A tryptophan on one helix of the target, a thioesterase from Betaproteobacteria, marks this binding site. The site also takes in nonpolar side chains on several strands and a number of arginines and lysines. The binder is a 72-residue minibinder.

Target sequence: MVETARGTVHEWQRDHMGHINVRAYMEFFEEACWQLYSMLGLTASKLRAGAVHLAAVQQNIRYSKELYPGDTVAVRSLVLELRDKVLRFRHELVNTETGDVCADCEFTVVCLDPEARKSRPFPPETAERARVLMESPS

Starting binder: SIPVKVIRLINKKGFTAYIVQIEDDFWLKKDEKEAEEFIKEEGIKPEQISYYVVYMLLGGIDKNGFQDDFEN

Modelled complex:
Amino acid sequence: MVETARGTVHEWQRDHMGHINVRAYMEFFEEACWQLYSMLGLTASKLRAGAVHLAAVQQNIRYSKELYPGDTVAVRSLVLELRDKVLRFRHELVNTETGDVCADCEFTVVCLDPEARKSRPFPPETAERARVLMESPS
Amino acid sequence: SIPVKVIRLINKKGFTAYIVQIEDDFWLKKDEKEAEEFIKEEGIKPEQISYYVVYMLLGGIDKNGFQDDFEN
């Protein structure tokens, strides 16, 4: 796994119950997605250039433990599967004090050709980088 | 028969688009009407179809089915 985000739970992220709200979990995972895509060579500037688009066609989220304002967190990520036109990856939101996985999200993302409006193979560079990120740390 | 997925994508701005998935092939449609027309043209029967909604964290979809946030 690689670290794709790090942060702190803030008071404005509390819900009416005193816990972190669900939107805050998704914000950490969103940051992690951008960082992971950049590591795969799919930087924001390349996506803005319009050669390829990405679409999340499935998102599976689990909430396991509560987080509170003042808690420090990190997201760690792993590529689960690389197919020609499809990439699956996982983000784990970890409380850095306790080591607990507090939430996780699995994404299924497709590479699209915006002109053809159809799926296309990931660029070769992206595919090669994804394979490196599938390996477990030693 | 081959399973088909119809996926309604909703971005953070509330714009929507549709993906029709057949195995590992995905077609992007700007709206439900285009998705239905594609389904008819391909001869896809209702019993093949499962429907999904995804609220996309990244990548927006403009009124034409592409993310306009990438234009800047």
């Amino acid at each position: 796994m690689v670290e794709t985000a790090r942060g702190t739970v803030h008071e404005w992220q509390r819900d009416h119950m005193g816990h972190i709200n669900v939107r805050a979990y998704m914000e950490f995972f969103e940051e992690a997605c951008w960082q992971l895509y950049s590591m795969l060579g799919l930087t924001a500037s390349k996506l803005r250039a319009g050669a390829v688009h990405l679409a999340a066609v499935q998102q599976n989220i689990r909430y396991s433990k509560e987080l509170y304002p003042g808690d420090t967190v990190a997201v760690r990520s792993l590529v689960l599967e690389l197919r020609d036109k499809v990439l699956r990856f996982r983000h784990e939101l970890v409380n850095t004090e306790t080591g607990d996985v507090c939430a996780d999200c699995e994404f299924t993302v497709v590479c699209l050709d915006p002109e053809a409006r159809k799926s296309r193979p990931f660029p070769p560079e992206t595919a090669e980088r994804a394979r490196v990120l599938m390996e477990s740390p030693s | 028969s081959i399973p088909v997925k119809v996926i309604r994508l909703i971005n953070k701005k509330g714009f929507t688009a549709y993906i029709v998935q057949i195995e590992d092939d995905f077609w992007l449609k700007k709206d439900e009407k285009e998705a239905e027309e594609f389904i008819k043209e391909e001869g896809i029967k209702p019993e093949q179809i499962s429907y999904y909604v995804v609220y996309m964290l990244l990548g927006g979809i403009d009124k034409n089915g592409f993310q306009d946030d990438f234009e800047n």

All structures and changes in binding described here come from computation, and none has been measured. Each trial modifies the current lead, at first the starting binder, and replacements always refer to binder residues.

## Trial 1: D25F/F70Y

Binder D25 forms a salt bridge with target K85, while F70, in a loop, rests against target W34, L47 and R48. With D25F/F70Y, predicted affinity decreases. The new phenylalanine hardly reaches the target, and the tyrosine keeps only W34. Losing the charge pair may be responsible, although the two effects cannot be separated.

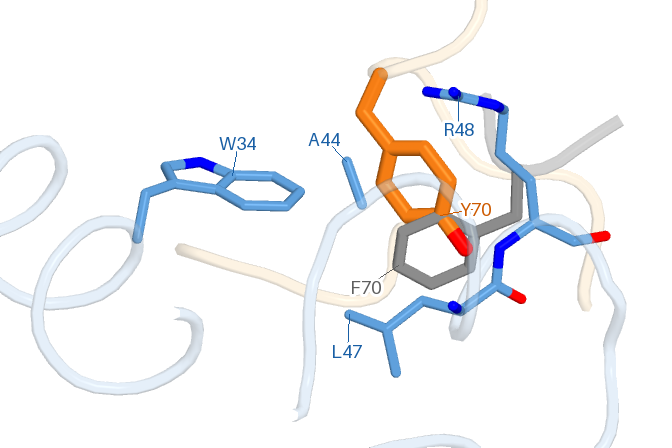
F70Y near target W34, L47 and R48, with the old side chain gray, the new one orange and target residues blue. Here and below, any dashes link polar atoms that lie close in one sampled model; a bond that most other predictions lack is treated as absent in the text.

## Trial 2: L9Q/F26L

L9Q/F26L changes two strand residues: L9 grazes target A55 and A56, and F26 lies against target V57, V86, V110 and S119. Predicted affinity decreases. The leucine keeps the backbone hydrogen bonds to S119 but packs only against V110 and L112, suggesting that it covers the valine patch less well than a ring.

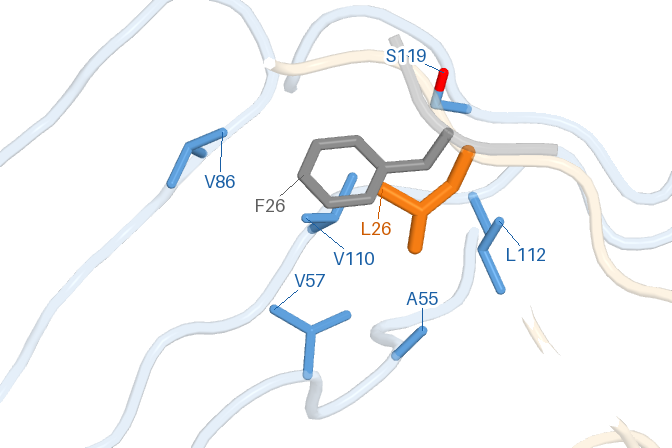
F26L among target V57, V86, V110, L112 and S119.

## Trial 3: K5L/L57N

Binder K5 skims target Q58, and loop residue L57 contacts target M26 and F107. K5L/L57N leaves predicted affinity about the same and is not kept. Position 5 loses touch, while the asparagine hydrogen-bonds to the backbone of target A56, perhaps offsetting the lost nonpolar contact.

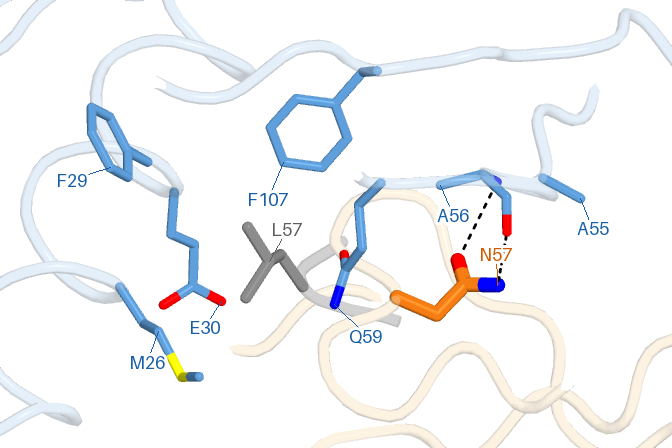
L57N near target M26, A56 and F107.

## Trial 4: W27Y/L57I

Binder W27 lies against target K118, and L57 against target M26 and F107. After W27Y/L57I, predicted affinity decreases. The tyrosine retains K118, but the isoleucine trades M26 for E30, and binder L58 loses target W34. Branching close to the backbone may fit this loop poorly.

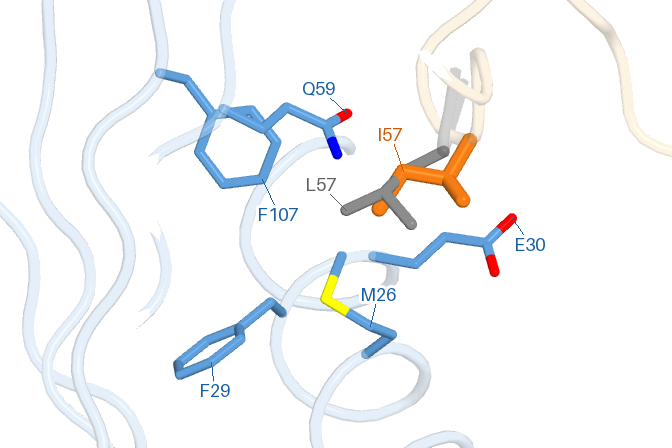
L57I beside target M26, E30 and F107.

## Trial 5: F26M/F70W

F26M/F70W replaces the ring on the target's valine patch and the ring on target W34, L47 and R48. The result is a decrease in predicted affinity. The methionine keeps most contacts but misses target V86, and the tryptophan finds no stable partner. A flexible chain may be a poor substitute for the flat ring at position 26.

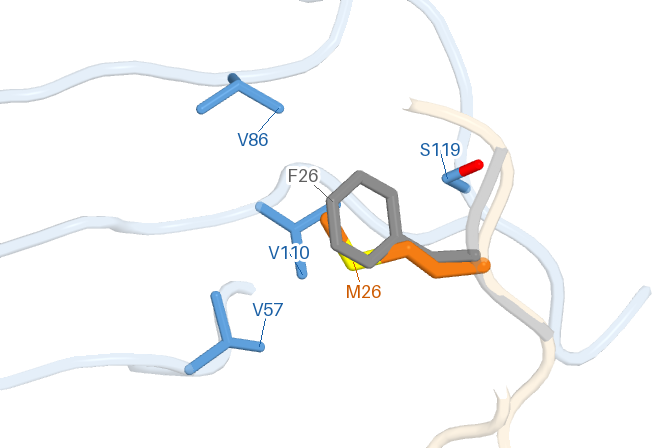
F26M with target V57, V86, V110 and S119.

## Trial 6: L58Y/F70W

Binder loop residue L58 sits against target helix residues E30, C33, W34 and Y37, sharing W34 with binder F70. Predicted affinity holds roughly steady with L58Y/F70W, which is set aside. The tyrosine moves to target F107, and the tryptophan again makes no lasting contact. The contacts of F70 therefore look dispensable, pointing to F26M as the likelier cost in trial 5.

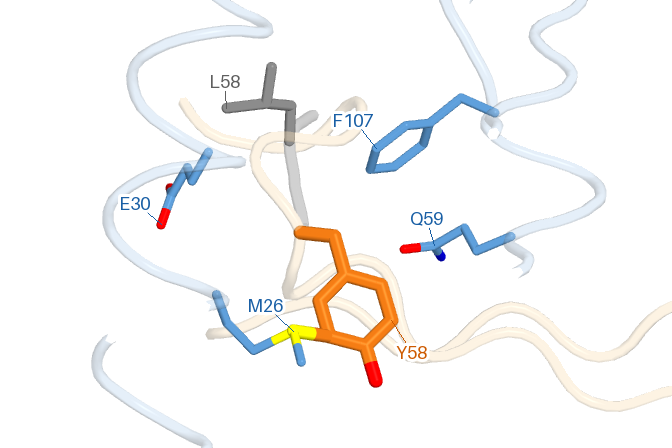
L58Y near target M26, E30, Q59 and F107.

## Trial 7: L9F/L57F

L9F/L57F enlarges two leucines, one brushing target A55 and A56, the other contacting target M26 and F107. Predicted affinity decreases. F9 only grazes A56, and F57 shifts to target E30. Binder V54 and Y55 also lose their hold on target V57 and Q59, as though added bulk displaces their strand.

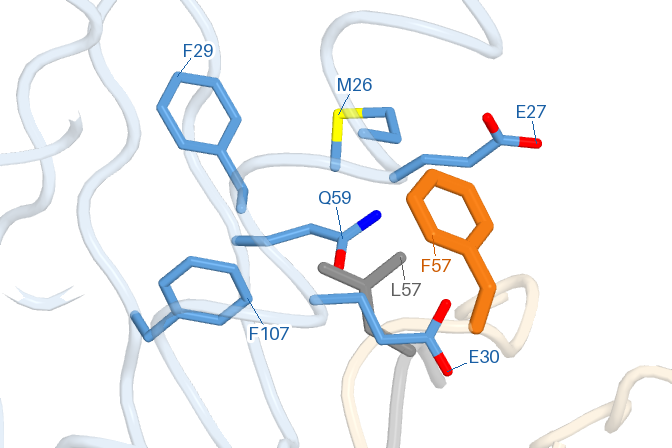
L57F with target M26, E30, Q59 and F107.

## Trial 8: F26D/F66L

Binder F26 covers the target's valines, whereas F66 just reaches target H53. F26D/F66L decreases predicted affinity. The aspartate adds a hydrogen bond to target S119 but leaves V57 and V86, and the leucine makes no stable contact. Salt bridges form to target R117 and K118 as one to R83 breaks. Placing a charge on a nonpolar patch is the probable penalty.

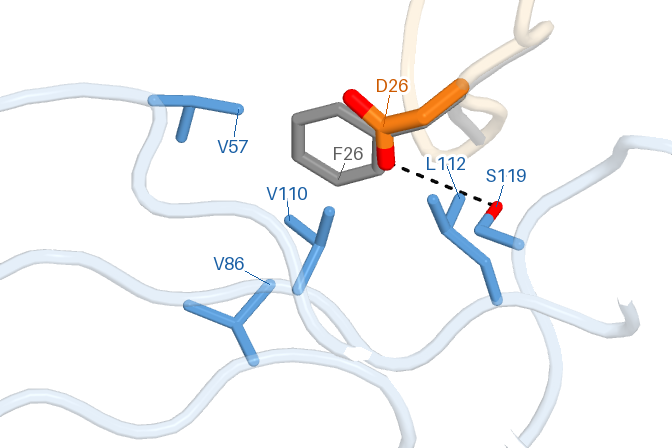
F26D among target V57, V86, V110 and S119.

## Trial 9: Y55R/L58E

The backbone of binder Y55 hydrogen-bonds to target Q59, and L58 leans on the helix carrying target W34. Y55R/L58E makes little difference to predicted affinity, so the starting binder remains the current lead. Both new residues touch the target only lightly. The contacts do not explain why so little is lost.

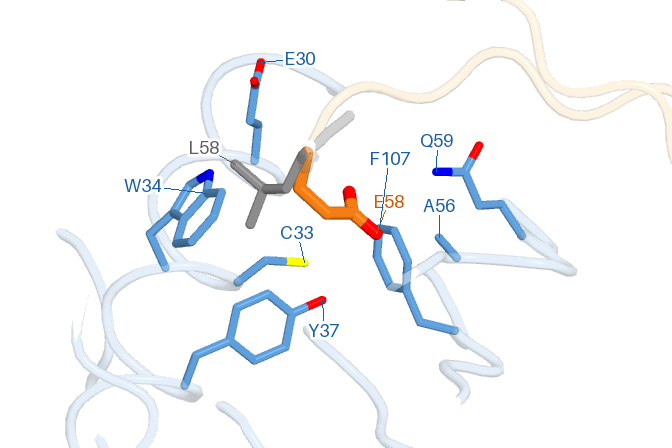
L58E near target E30, C33, W34 and Y37.

## Trial 10: Q67L/D69Y

Neither binder Q67, on a strand, nor D69, in the following loop, has a stable target contact. With Q67L/D69Y, predicted affinity increases, and this design becomes the current lead. The leucine meets target H53 and L112, the tyrosine settles against W34, L47 and L54, and the backbone of binder L57 bonds to target Q59. Covering more nonpolar surface is the likely benefit, though neither replacement is tested alone.

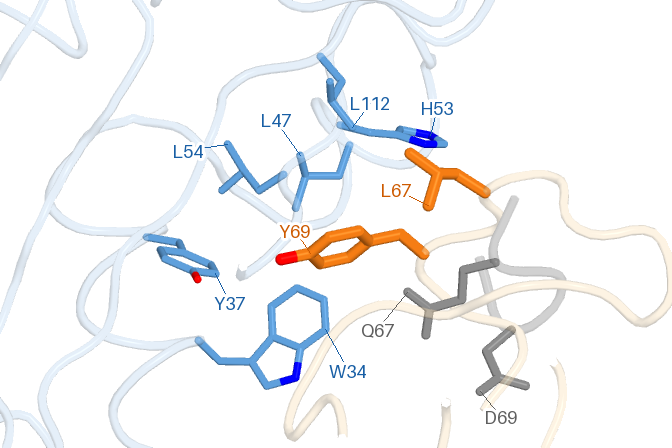
Q67L/D69Y with target W34, L47, H53, L54 and L112.

## Trial 11: W27Y/M56Q

In the current lead, W27 contacts target K118 and M56 skims target Q59. Predicted affinity is essentially unchanged by W27Y/M56Q, and the pair is not kept. The tyrosine preserves the K118 contact, which casts suspicion on L57I in trial 4. The glutamine bonds to the backbone of target A56, a gain possibly cancelled as binder L57 and L67 lose target Q59 and L112, respectively.

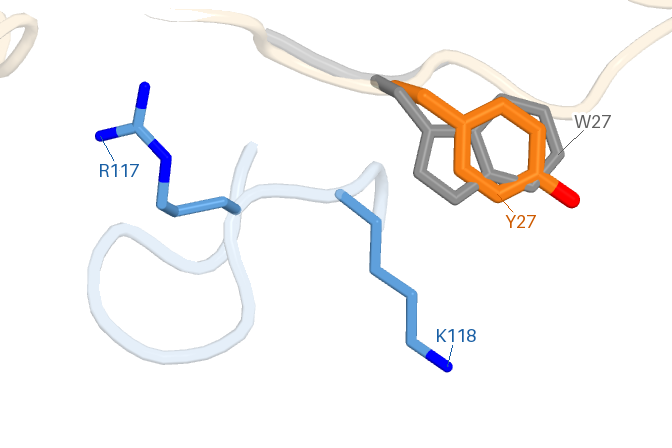
W27Y beside target R117 and K118.

## Trial 12: Y55P/M56Q/F66Q/F70P

Binder Y55 and M56 adjoin target Q59, F66 now rests on target R117, and F70 touches target W34, A44, L47 and R48. Y55P/M56Q/F66Q/F70P increases predicted affinity, and all four replacements are carried forward.

P55 keeps the backbone bond to Q59, while P70 only brushes R48. The glutamines at 56 and 66 hydrogen-bond to the target's A56 backbone and R117, respectively, and binder V54 gains target A56 and Q58. The new bonds and stiffening by proline may both help, but no single replacement can take the credit.

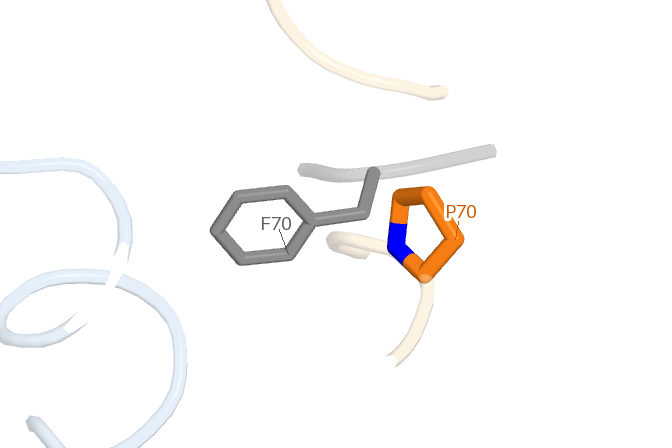
F70P, with no target residue close enough to be drawn.

## Trial 13: L67Q/D68N

L67Q/D68N alters neighbors at target H53, which L67 packs against and D68 grazes. Predicted affinity decreases. The glutamine touches target L47 and H53 and hydrogen-bonds with H53 and L54, while the asparagine skims W34. However, binder Q66 loses its bond to target R117, and Y69 leaves H53. The new polar contacts may not repay the cost of shedding water.

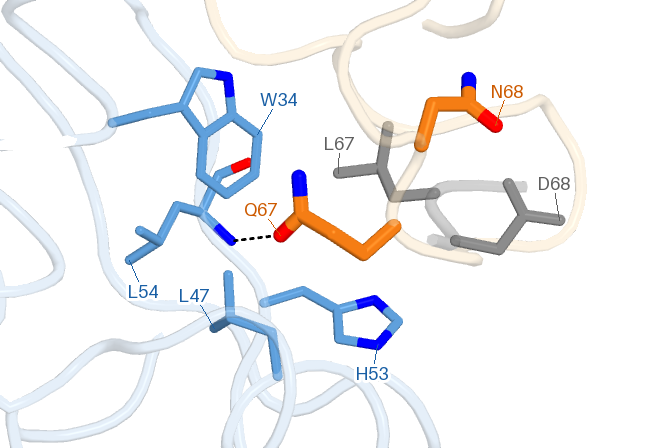
L67Q/D68N near target W34, L47, H53 and L54.

## Trial 14: K29L/P55N

Binder K29 lightly touches target R117, and P55 bonds through its backbone to target Q59. No clear change in predicted affinity follows K29L/P55N, so the current lead stands. Both interactions persist. A bond made by the main chain plausibly leaves position 55 free to carry quite different side chains.

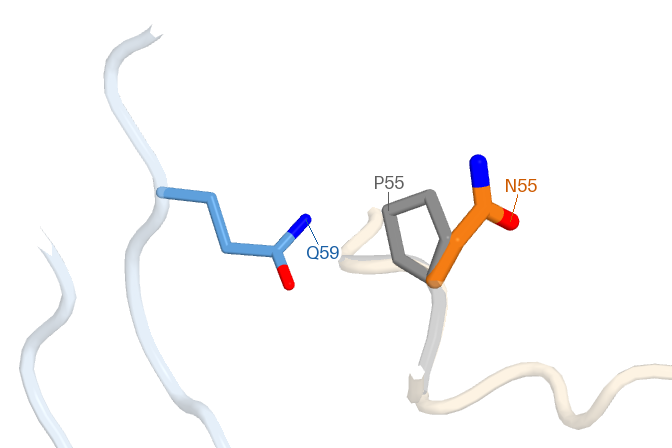
P55N beside target Q59.

## Trial 15: P55Y/Y69D

P55Y/Y69D restores two starting residues, replacing the proline at target Q59 and the tyrosine on target W34, L47 and H53. Predicted affinity decreases. Y55 retains the backbone bond, but D69 makes no lasting contact, and binder Q66 and L67 lose target R117 and H53, respectively. Since position 55 appears tolerant, removing the ring at 69 is the likelier cause.

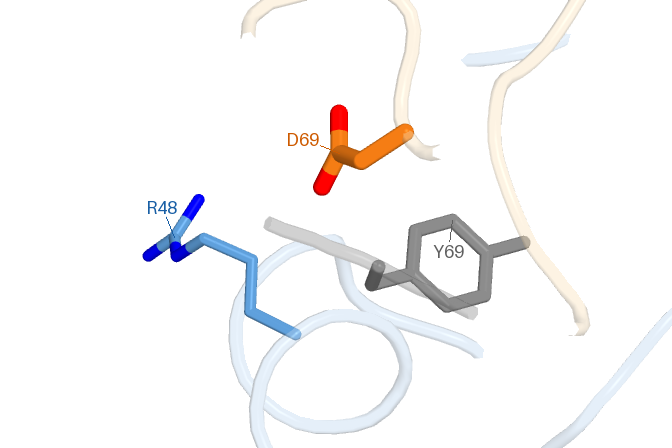
Y69D near target R48.

## Trial 16: K5H/Q56M/L57P/L67K

Binder K5 has no stable partner, Q56 bonds to target A56, L57 contacts target M26, F29, E30 and F107, and L67 meets target H53. Under K5H/Q56M/L57P/L67K, predicted affinity decreases. The histidine stays unengaged, the methionine and proline make only glancing contacts, and the lysine moves to target L47 and R48. Binder L58 also loses target W34 and Y37, so disruption of the 56–58 loop is a plausible cause.

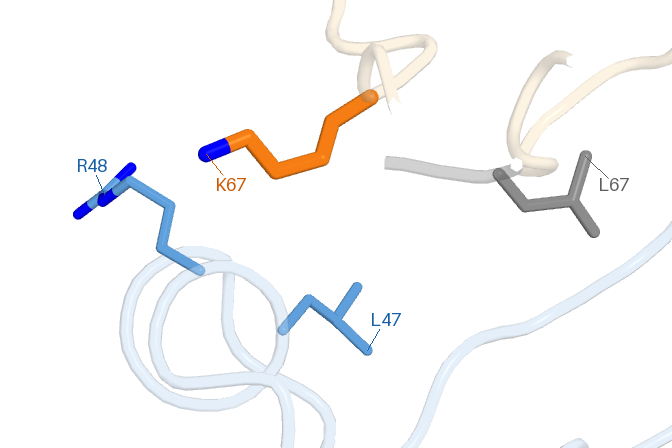
L67K with target L47 and R48.

## Trial 17: I7L/W27Q/Q56I/L58W

Binder I7 touches target V57, W27 lies on target K118, Q56 bonds to target A56, and L58 meets the helix around target W34. I7L/W27Q/Q56I/L58W brings a large decrease in predicted affinity. L7 keeps V57, but Q27 hardly touches the target and I56 disengages. The tryptophan reaches target L54, A56 and V109, while binder V54 loses target A56, Q58 and Q59. The bulky ring may wedge the strands apart, though the other replacements could contribute.

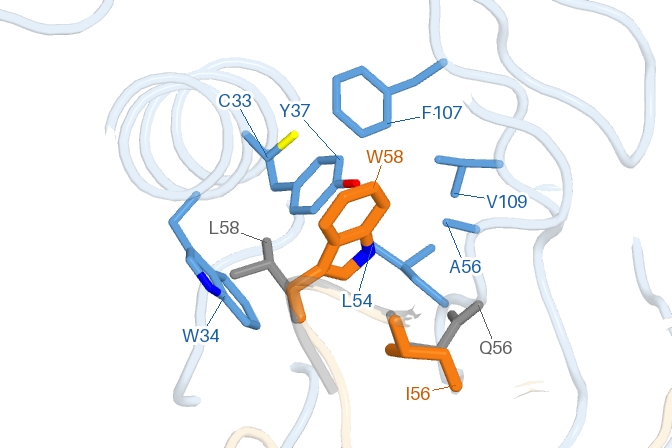
Q56I/L58W among target C33, W34, Y37, L54, A56 and V109.

## Trial 18: E34N/L58I

Binder helix residue E34 grazes target R117, and L58 contacts target E30, C33, W34 and Y37. Predicted affinity stays about level with E34N/L58I, which is not adopted. The asparagine loses contact, while the isoleucine keeps the same partners, apparently serving as well as leucine here.

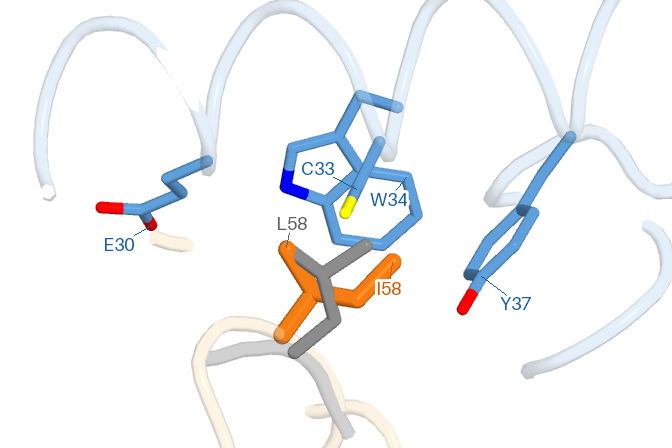
L58I against target E30, C33, W34 and Y37.

## Trial 19: N11D/Y52H

N11D/Y52H replaces two strand residues that have no stable contact with the target. Predicted affinity increases, and both replacements are kept. Neither new residue engages the target either. Elsewhere, the backbones of binder N64 and G65 bond to target R117, and Q66 gives up R117 and meets target H53. The effect may be indirect, and the contacts do not show how it arises.

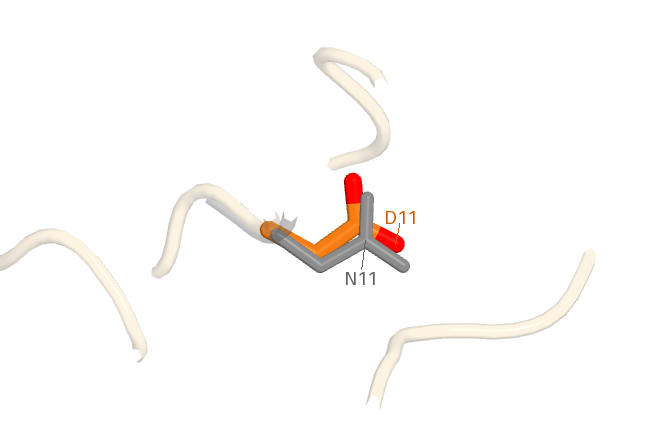
N11D, with no target residue near enough to be shown.

## The resulting binder

The best design comes from trial 19 and carries N11D/Y52H/Y55P/M56Q/F66Q/Q67L/D69Y/F70P. Its modelled interface is confident, and it shows a large increase in predicted affinity over the start.

Final sequence: SIPVKVIRLIDKKGFTAYIVQIEDDFWLKKDEKEAEEFIKEEGIKPEQISYHVVPQLLGGIDKNGQLDYPEN

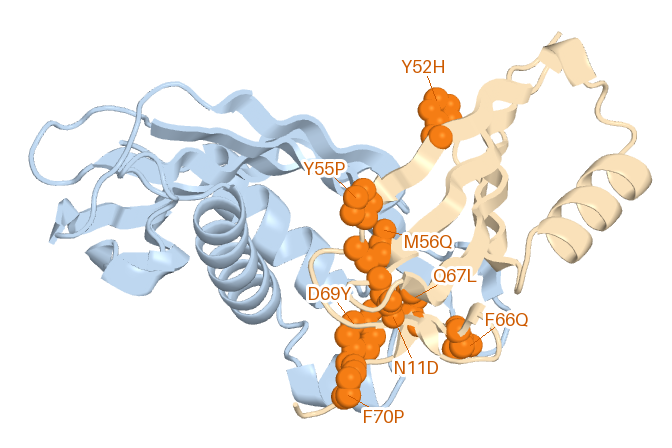
The whole final complex, with the target pale blue, the binder pale orange and side chains that differ from the start as orange spheres.

## What this target wants

The predictions favor phenylalanine at binder position 26, over target V57, V86 and V110. Every design with leucine, methionine or aspartate there loses predicted affinity, though each carries a second replacement. Around this ring, binder D24 and D25 pair with target R83 and K85, and the backbones of F26 and L28 bond to target S119 and R117.

They also favor leucine at binder position 67 together with tyrosine at 69, which end up covering target L47, R48, H53 and A55. Glutamines at binder positions 56 and 66 bond to the target backbone at A56 and P114, although their support comes only from combined replacements, as does that for D11 and H52.

Leucines at binder positions 57 and 58 suit the target helix, with some latitude: asparagine appears tolerated at 57, and isoleucine, tyrosine or glutamate at 58. Positions 55 and 70 also seem permissive. The predictions disfavor combinations that put isoleucine, phenylalanine or proline at 57, put tryptophan at 58, replace D25 with a nonpolar ring, or make 67 polar or 69 acidic.